# Shaping a minibinder for elongation factor Ts

The target is elongation factor Ts from Bacteria candidate phyla, possibly a single domain of it: MAIKEDIQKLRLLTGAGVMDCKRALEEAGGDFEKAEALVRERGIVIAEKKEGRKTGAGLLKTYMHNNRVGVLLEIRAETDFAVHSEQFQELSHNVAMQIAAMDPKNVDELMEEPYIKDASLTVRDLVKQTMGKVGENITVERFCRYEL

We begin with this 93-residue minibinder: MKFEIFEDGDNIIVVVKVDSREELMKALEEVPKMGKEFRDSKRSLNVWIKFGKDILAITFNKEGRKIKATENDDFKKVLKELEKEGWRFRFIV

Predicted structure:
Amino acid sequence: MAIKEDIQKLRLLTGAGVMDCKRALEEAGGDFEKAEALVRERGIVIAEKKEGRKTGAGLLKTYMHNNRVGVLLEIRAETDFAVHSEQFQELSHNVAMQIAAMDPKNVDELMEEPYIKDASLTVRDLVKQTMGKVGENITVERFCRYEL
Amino acid sequence: MKFEIFEDGDNIIVVVKVDSREELMKALEEVPKMGKEFRDSKRSLNVWIKFGKDILAITFNKEGRKIKATENDDFKKVLKELEKEGWRFRFIV
């Protein structure tokens, strides 16, 4: 009873499949925070296996804050299917927003920043988690940021 | 001291750039006041204090407080004071 509710909550938080969430909860002995960490770590491991694959598709994402900060971000995946996914679109938005908020000097600095919506993750962790969900390599290529 | 506020769904992000220890201490006095309003909310308040290259991040939500900081002598001193008040930290390496 409680485990079914926890599975649904974990799915909503992580985007993982029902069986992956169920296994994580069982391995964590019902400890929700431990299960969440397991699901996220497994996504990172999957992403690491995909690093190095060519990312020929992508999009340019814009973010404008109060007409005073503007960001243009180039972010890529292997195929247009991944690019059009909800997960990739949300990642692109969140990374562009991160750049607007934190003014990183370059991509290397951006990737190591704590994520503005969850400081327990770096931006690199966020990208790897998305790679695990979409099943493709994702690269943050370049960006520019203007501020009045 | 400038505050930039970003809102995205249930996340509110406040970014504060400070240029001195005095501004840092003033910002830190305001953080608990901001956080009071988020203790029982489904929304999250994420406060980011930048002091040069150094970052102090504080998240308030119904699950409690989470703090991350880069290494900085002024941050370390302030964080020690906050630890005495029951705050918990993880440092960003």

The site on the target includes a strand carrying Tyr63 and His65, a helical stretch from His93 to Met102, and a loop from Glu113 to Ser120. The binder faces it with the side chains of its own strands. Every structure and outcome we discuss is computed, and none has been measured.

## 1. E4L, F6A and K50E

At the outset, the binder's Glu4 hydrogen-bonds to target His65, its Phe6 rests against target Tyr63, His65, Met97, Ala100 and Ala101, and its Lys50 touches target Met102 and bonds to that residue's backbone. With all three replaced, the variant ranks far lower.

No reliable bound arrangement emerges. Removing a ring and polar contacts together is probably too much, but we cannot apportion the blame. The starting design stays.

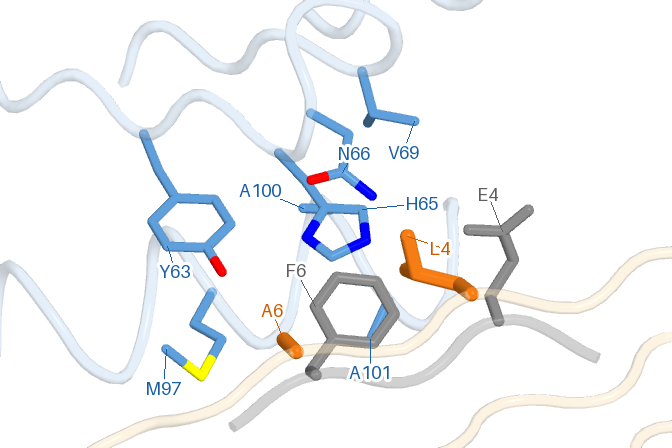
F6A and E4L near target Tyr63, His65, Met97 and Ala101, with old side chains gray, new ones orange and target residues blue. Each close-up shows one of several predicted models, with close polar atoms joined by dashes; some don't hold up in repeat predictions, and the text doesn't count them.

## 2. W48F

On the binder's third strand, Trp48 lies against target Met102, Pro114, Tyr115, Ile116 and Ala119, and hydrogen-bonds to the Ile116 backbone. With phenylalanine here, the modelled interaction gets stronger.

Phe48 gives up that bond and the Tyr115 contact but keeps the rest. Binder Val15 now reaches target Ala101, and binder Ile55 reaches target Pro114, so perhaps the smaller ring lets the surfaces settle together. This becomes the running best.

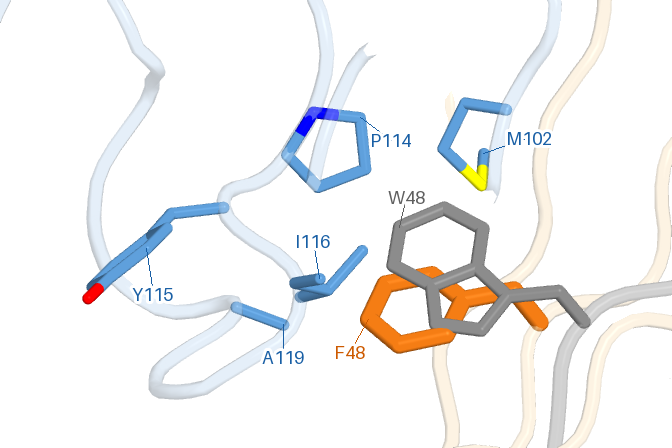
W48F beside target Met102, Pro114, Tyr115, Ile116 and Ala119.

## 3. F6I, K50R and R90N

Binder Phe6 covers the target patch between His65 and Ala101, Lys50 bonds to the backbone of target Met102 and Asp103, and Arg90 has no lasting contact. Together, these changes are predicted to diminish binding sharply.

Arg50 keeps the backbone bonds and adds a salt bridge to target Glu109, but Ile6 holds only target His65 and Ala101. The missing ring is a likely, though unisolated, cause.

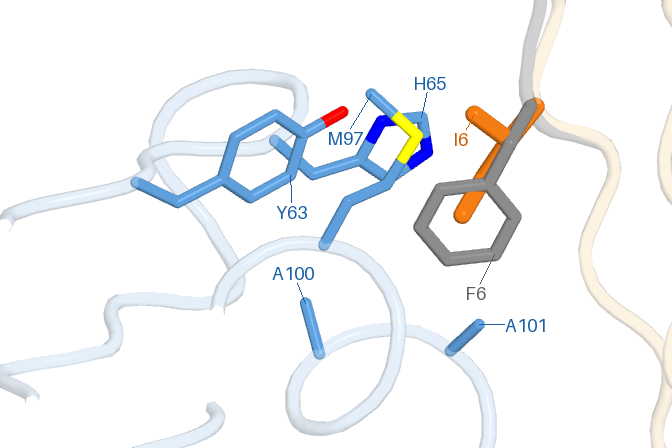
F6I with target Tyr63, His65, Met97, Ala100 and Ala101.

## 4. F6W, E7K and D8E

Next to binder Phe6, Glu7 grazes target Met97, while Asp8 hydrogen-bonds to target His93 and forms a salt bridge with target Lys117. The variant replacing all three ranks lower.

Glu8 preserves those links, and Lys7 remains peripheral. Trp6 trades target Tyr63 and Met97 for Val69, and binder Glu4 loses its bond to target His65. The bulkier ring may fit awkwardly, though its companions could contribute.

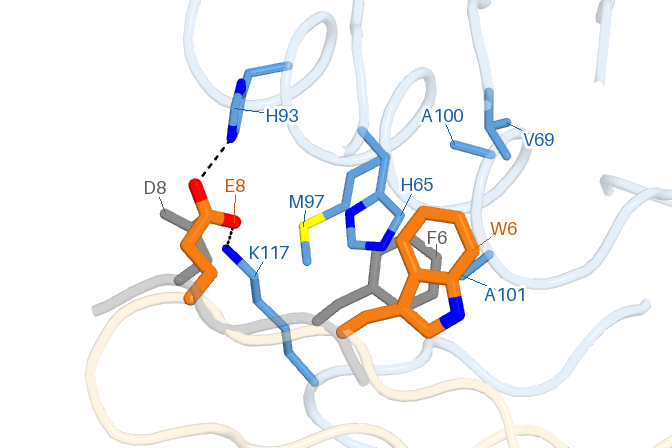
F6W and D8E among target His65, Val69, His93, Met97 and Lys117.

## 5. R88H

Arg88, in a binder loop, has no persistent partner on the target. Histidine leaves the ranking essentially unchanged. It finds no partner either, which probably explains the indifference, and we keep arginine.

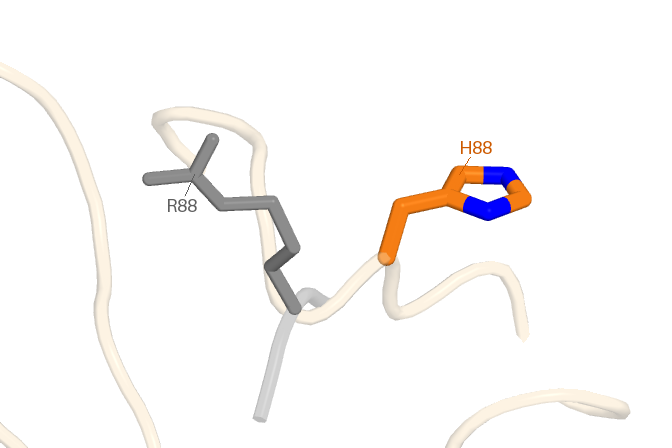
R88H, with the old binder overlaid on the new pose and no target residue near enough to draw.

## 6. I13G

Ile13, on the binder's second strand, nestles against target Ile116. Cut it back to glycine, and the modelled interaction gets much weaker.

Gly13 hardly reaches Ile116. Binder Phe6 picks up that contact but leaves target Met97. Glycine probably opens a hydrophobic cavity, and its flexibility may also loosen the strand.

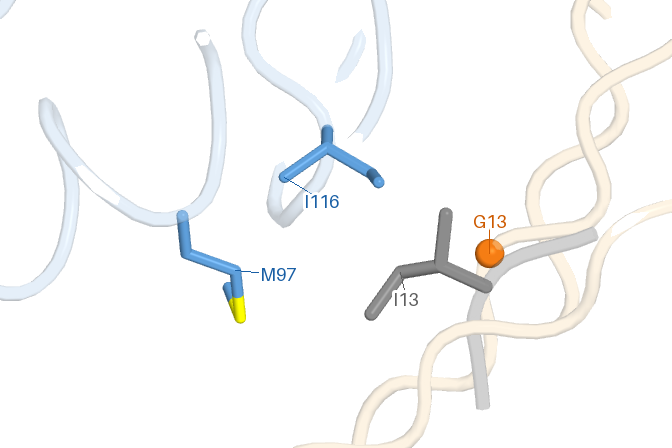
I13G near target Met97 and Ile116.

## 7. V15E

Further along that strand, binder Val15 sits against target Ala101 and Met102. Glutamate here is predicted to diminish binding.

Glu15 only brushes Ala101, while binder Phe48 loses target Ala119 and binder Lys50 loses its bond to target Asp103. A long, charged side chain seems ill suited to this close, largely nonpolar spot.

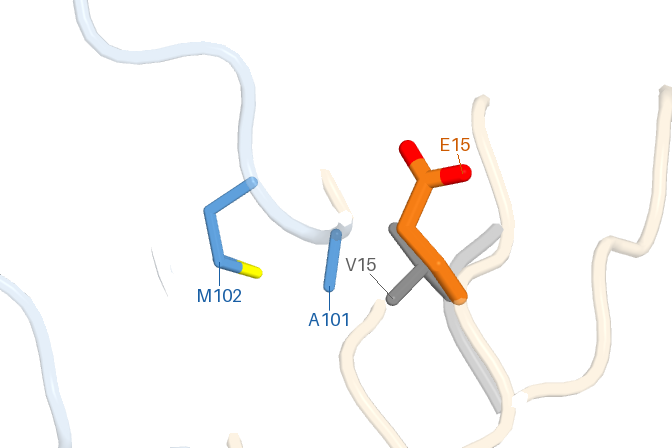
V15E facing target Ala101 and Met102.

## 8. N11Y

Binder Asn11 leans on target Lys117. The tyrosine variant ranks higher.

Tyr11 touches the same lysine, and binder Asn46 gains a hydrogen bond to the backbone of target Ile116. An aromatic face plausibly offers the lysine's hydrocarbon stem a broader resting place. We carry Tyr11 forward alongside Phe48.

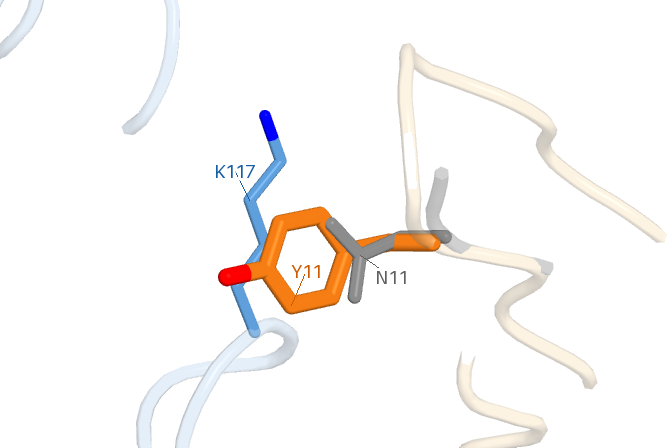
N11Y next to target Lys117.

## 9. F6A

Now binder Phe6, which spans target Tyr63, His65, Met97, Ala100 and Ala101, changes alone. The modelled interaction gets weaker.

Ala6 merely skims Tyr63, His65 and Met97. New links appear, including a salt bridge from binder Lys2 to target Glu147, but apparently cannot replace the buried ring surface. Here the loss does trace to position 6.

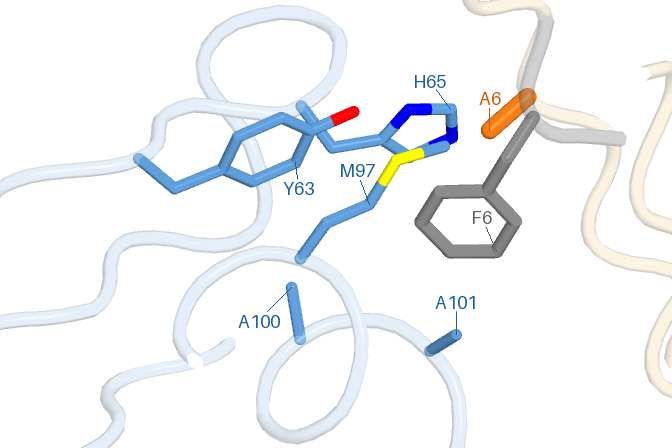
F6A with target Tyr63, His65, Met97, Ala100 and Ala101.

## 10. V15S

We return to binder Val15 and its target neighbours, Ala101 and Met102. With serine, predicted binding holds about level.

Ser15 hydrogen-bonds to the Ala101 backbone, and salt bridges appear elsewhere, perhaps offsetting the lost nonpolar contact. So glutamate's problem was probably size or charge, rather than polarity itself. Valine stays.

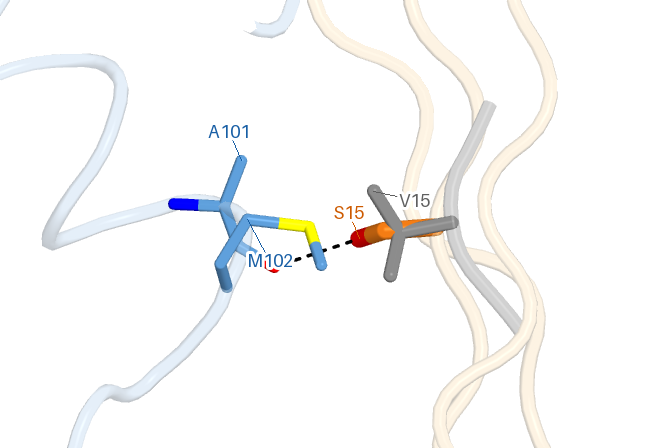
V15S beside target Ala101 and Met102.

## 11. D8F, Y11R and K50L

Binder Asp8 links to target His93 and Lys117, and Tyr11 also meets Lys117. Binder Lys50 bonds to the backbone of target Met102 and Asp103 and pairs with target Glu109. This combination ranks far lower.

Phe8 and Leu50 still touch the target but cannot make those polar links. Arg11 bonds to the Lys117 backbone, yet brings positive charge beside a lysine that has lost its acidic partner. Any of these could contribute.

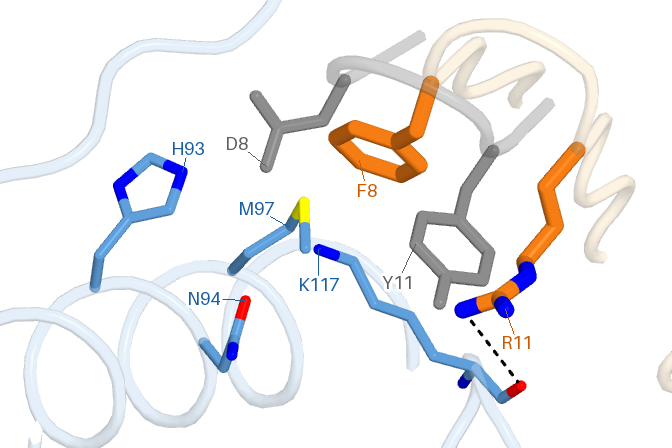
D8F and Y11R near target His93, Asn94, Met97 and Lys117.

## 12. E81L

Glu81, in the binder's second helix, makes no sustained target contact. Leucine neither boosts nor diminishes predicted binding appreciably.

Leu81 also stays clear. Binder Lys17 pairs with target Asp103 but approaches the like charge of target Arg145, with no evident net benefit. We leave this change behind.

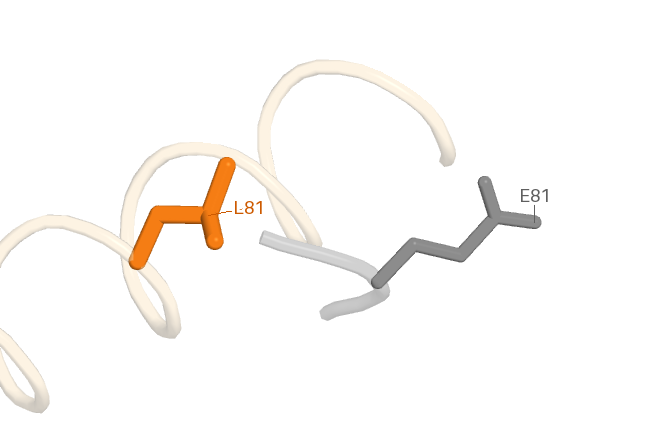
E81L, with the old binder superimposed on the new pose and no target residue within drawing range.

## 13. K68Q

Lys68, on the binder's fifth strand, just skirts target Ala119 and Ser120. The glutamine variant ranks about the same.

Gln68 lies more closely against both and hydrogen-bonds to the Ser120 backbone. These contacts do not explain the flat result, and lysine remains.

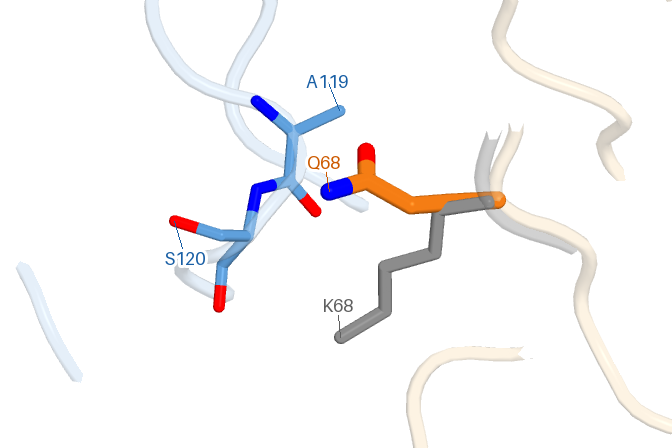
K68Q alongside target Ala119 and Ser120.

## 14. E7K, Y11K and E63D

Binder Glu7 brushes target Met97, Tyr11 rests on target Lys117, and Glu63 forms a salt bridge with target Lys9. Under these changes, the modelled interaction gets weaker.

Lys7 stays marginal, Asp63 loses the bridge, and binder Asp8 loses its bond to target His93. Lys11 still touches Lys117, so replacing a ring with a like charge is one suspect.

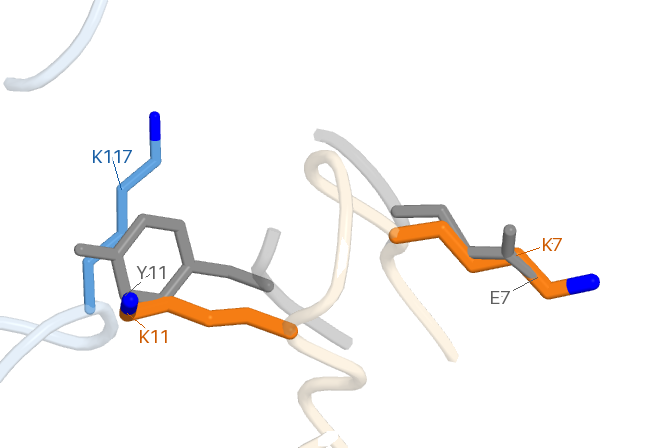
Y11K and E7K, shown with target Lys117.

## 15. E63K

Here we change only binder Glu63, the loop residue paired with target Lys9. The ranking hardly moves, so glutamate stays.

Lys63 makes no lasting contact. The bridge therefore looks dispensable, suggesting that the previous variant suffered mainly from its other changes.

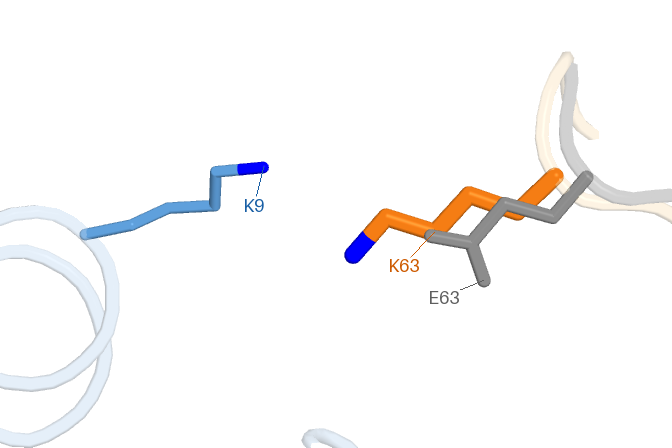
E63K with target Lys9.

## 16. V15T, M25K and E81L

Binder Val15 touches target Ala101 and Met102, whereas the binder's helical Met25 and Glu81 have no regular partners. Predicted binding comes out much as before.

Thr15 both touches Ala101 and bonds to its backbone, while Lys25 and Leu81 stay disengaged. Position 15 again seems to accept a small, uncharged residue. The running best stands.

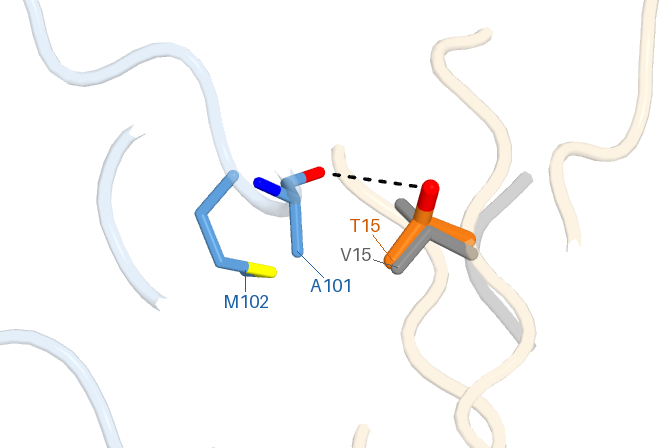
V15T against target Ala101 and Met102.

## 17. P32V, F48Y and L82M

Binder Phe48 contacts target Met102, Pro114, Ile116 and Ala119, while Pro32 and Leu82, in the binder's helices, have no stable target contacts. This trio is predicted to boost binding.

Tyr48 retains the ring contacts and hydrogen-bonds to the backbone of target Tyr115 and Ile116. Binder Ile92 reaches target Ala119, although binder Lys50 loses its links to target Asp103 and Glu109. The new hydroxyl is an appealing explanation, but Val32 and Met82 could act indirectly through the fold. All three enter the running best.

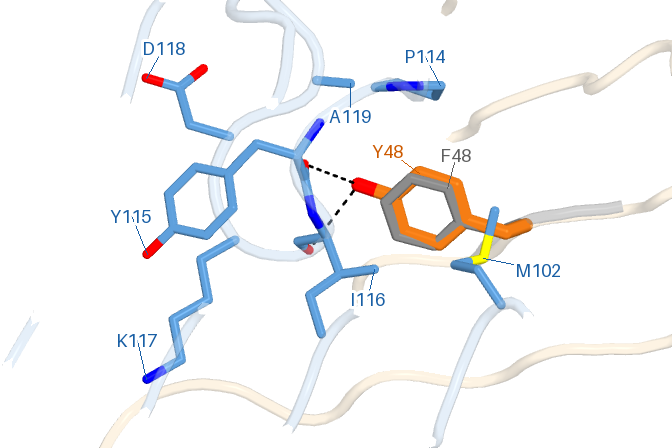
F48Y with target Met102 and the loop from Pro114 to Ala119.

## 18. Y48Q

Binder Tyr48 lies between target Met102 and the Pro114 to Ala119 loop, bonding to the loop's backbone. With glutamine, the variant ranks lower.

Gln48 touches only Met102 and Ile116 and makes neither backbone bond. Binder Asn46 also loses its bond to target Ile116. A flexible amide apparently cannot fill this space as a ring does.

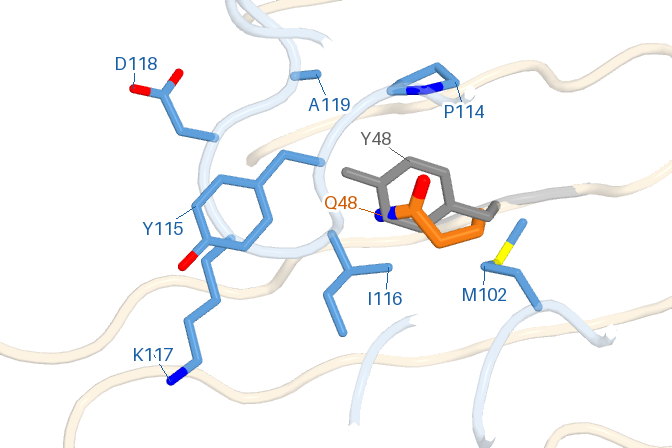
Y48Q with target Met102 and the loop from Pro114 to Ala119.

## What this target asks of a binder

The best design overall is variant 17, carrying N11Y, P32V, W48Y and L82M: MKFEIFEDGDYIIVVVKVDSREELMKALEEVVKMGKEFRDSKRSLNVYIKFGKDILAITFNKEGRKIKATENDDFKKVLKEMEKEGWRFRFIV

It ranks far higher than the start, and its interface is predicted with confidence.

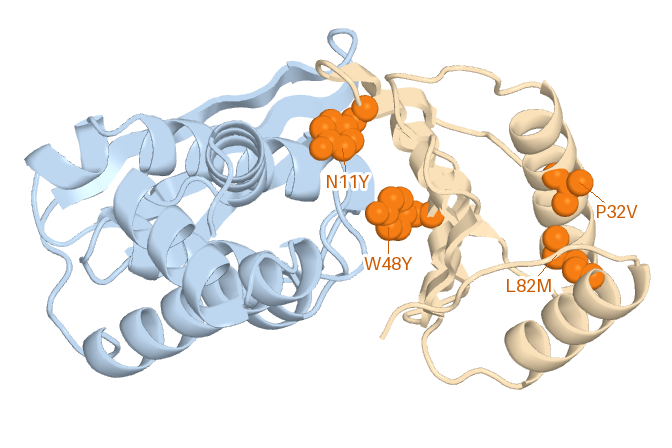
The whole final complex, with the target pale blue, the binder pale orange and side chains differing from the start as orange spheres.

The predictions favor a nonpolar core on the binder's strands: phenylalanine at 6 over target His65, Ala100 and Ala101, isoleucine at 13 against target Ile116, and a six-membered ring at 48 between target Met102 and the loop. Tyrosine there also bonds to the loop's backbone, though it was tested only alongside other changes. Position 15 suits a small, uncharged side chain.

Around that core, they favor tyrosine at 11 against target Lys117. An acid at 8 for target His93 and Lys117, Glu4 for target His65, and Lys50 for the target Met102 backbone look worth keeping, although none was changed alone.

The predictions argue against stripping side chains from 6 or 13, removing the ring at 48, placing glutamate at 15 and, more tentatively, putting positive charge at 11. Single changes at the outlying binder positions 63, 68, 81 and 88 make little predicted difference.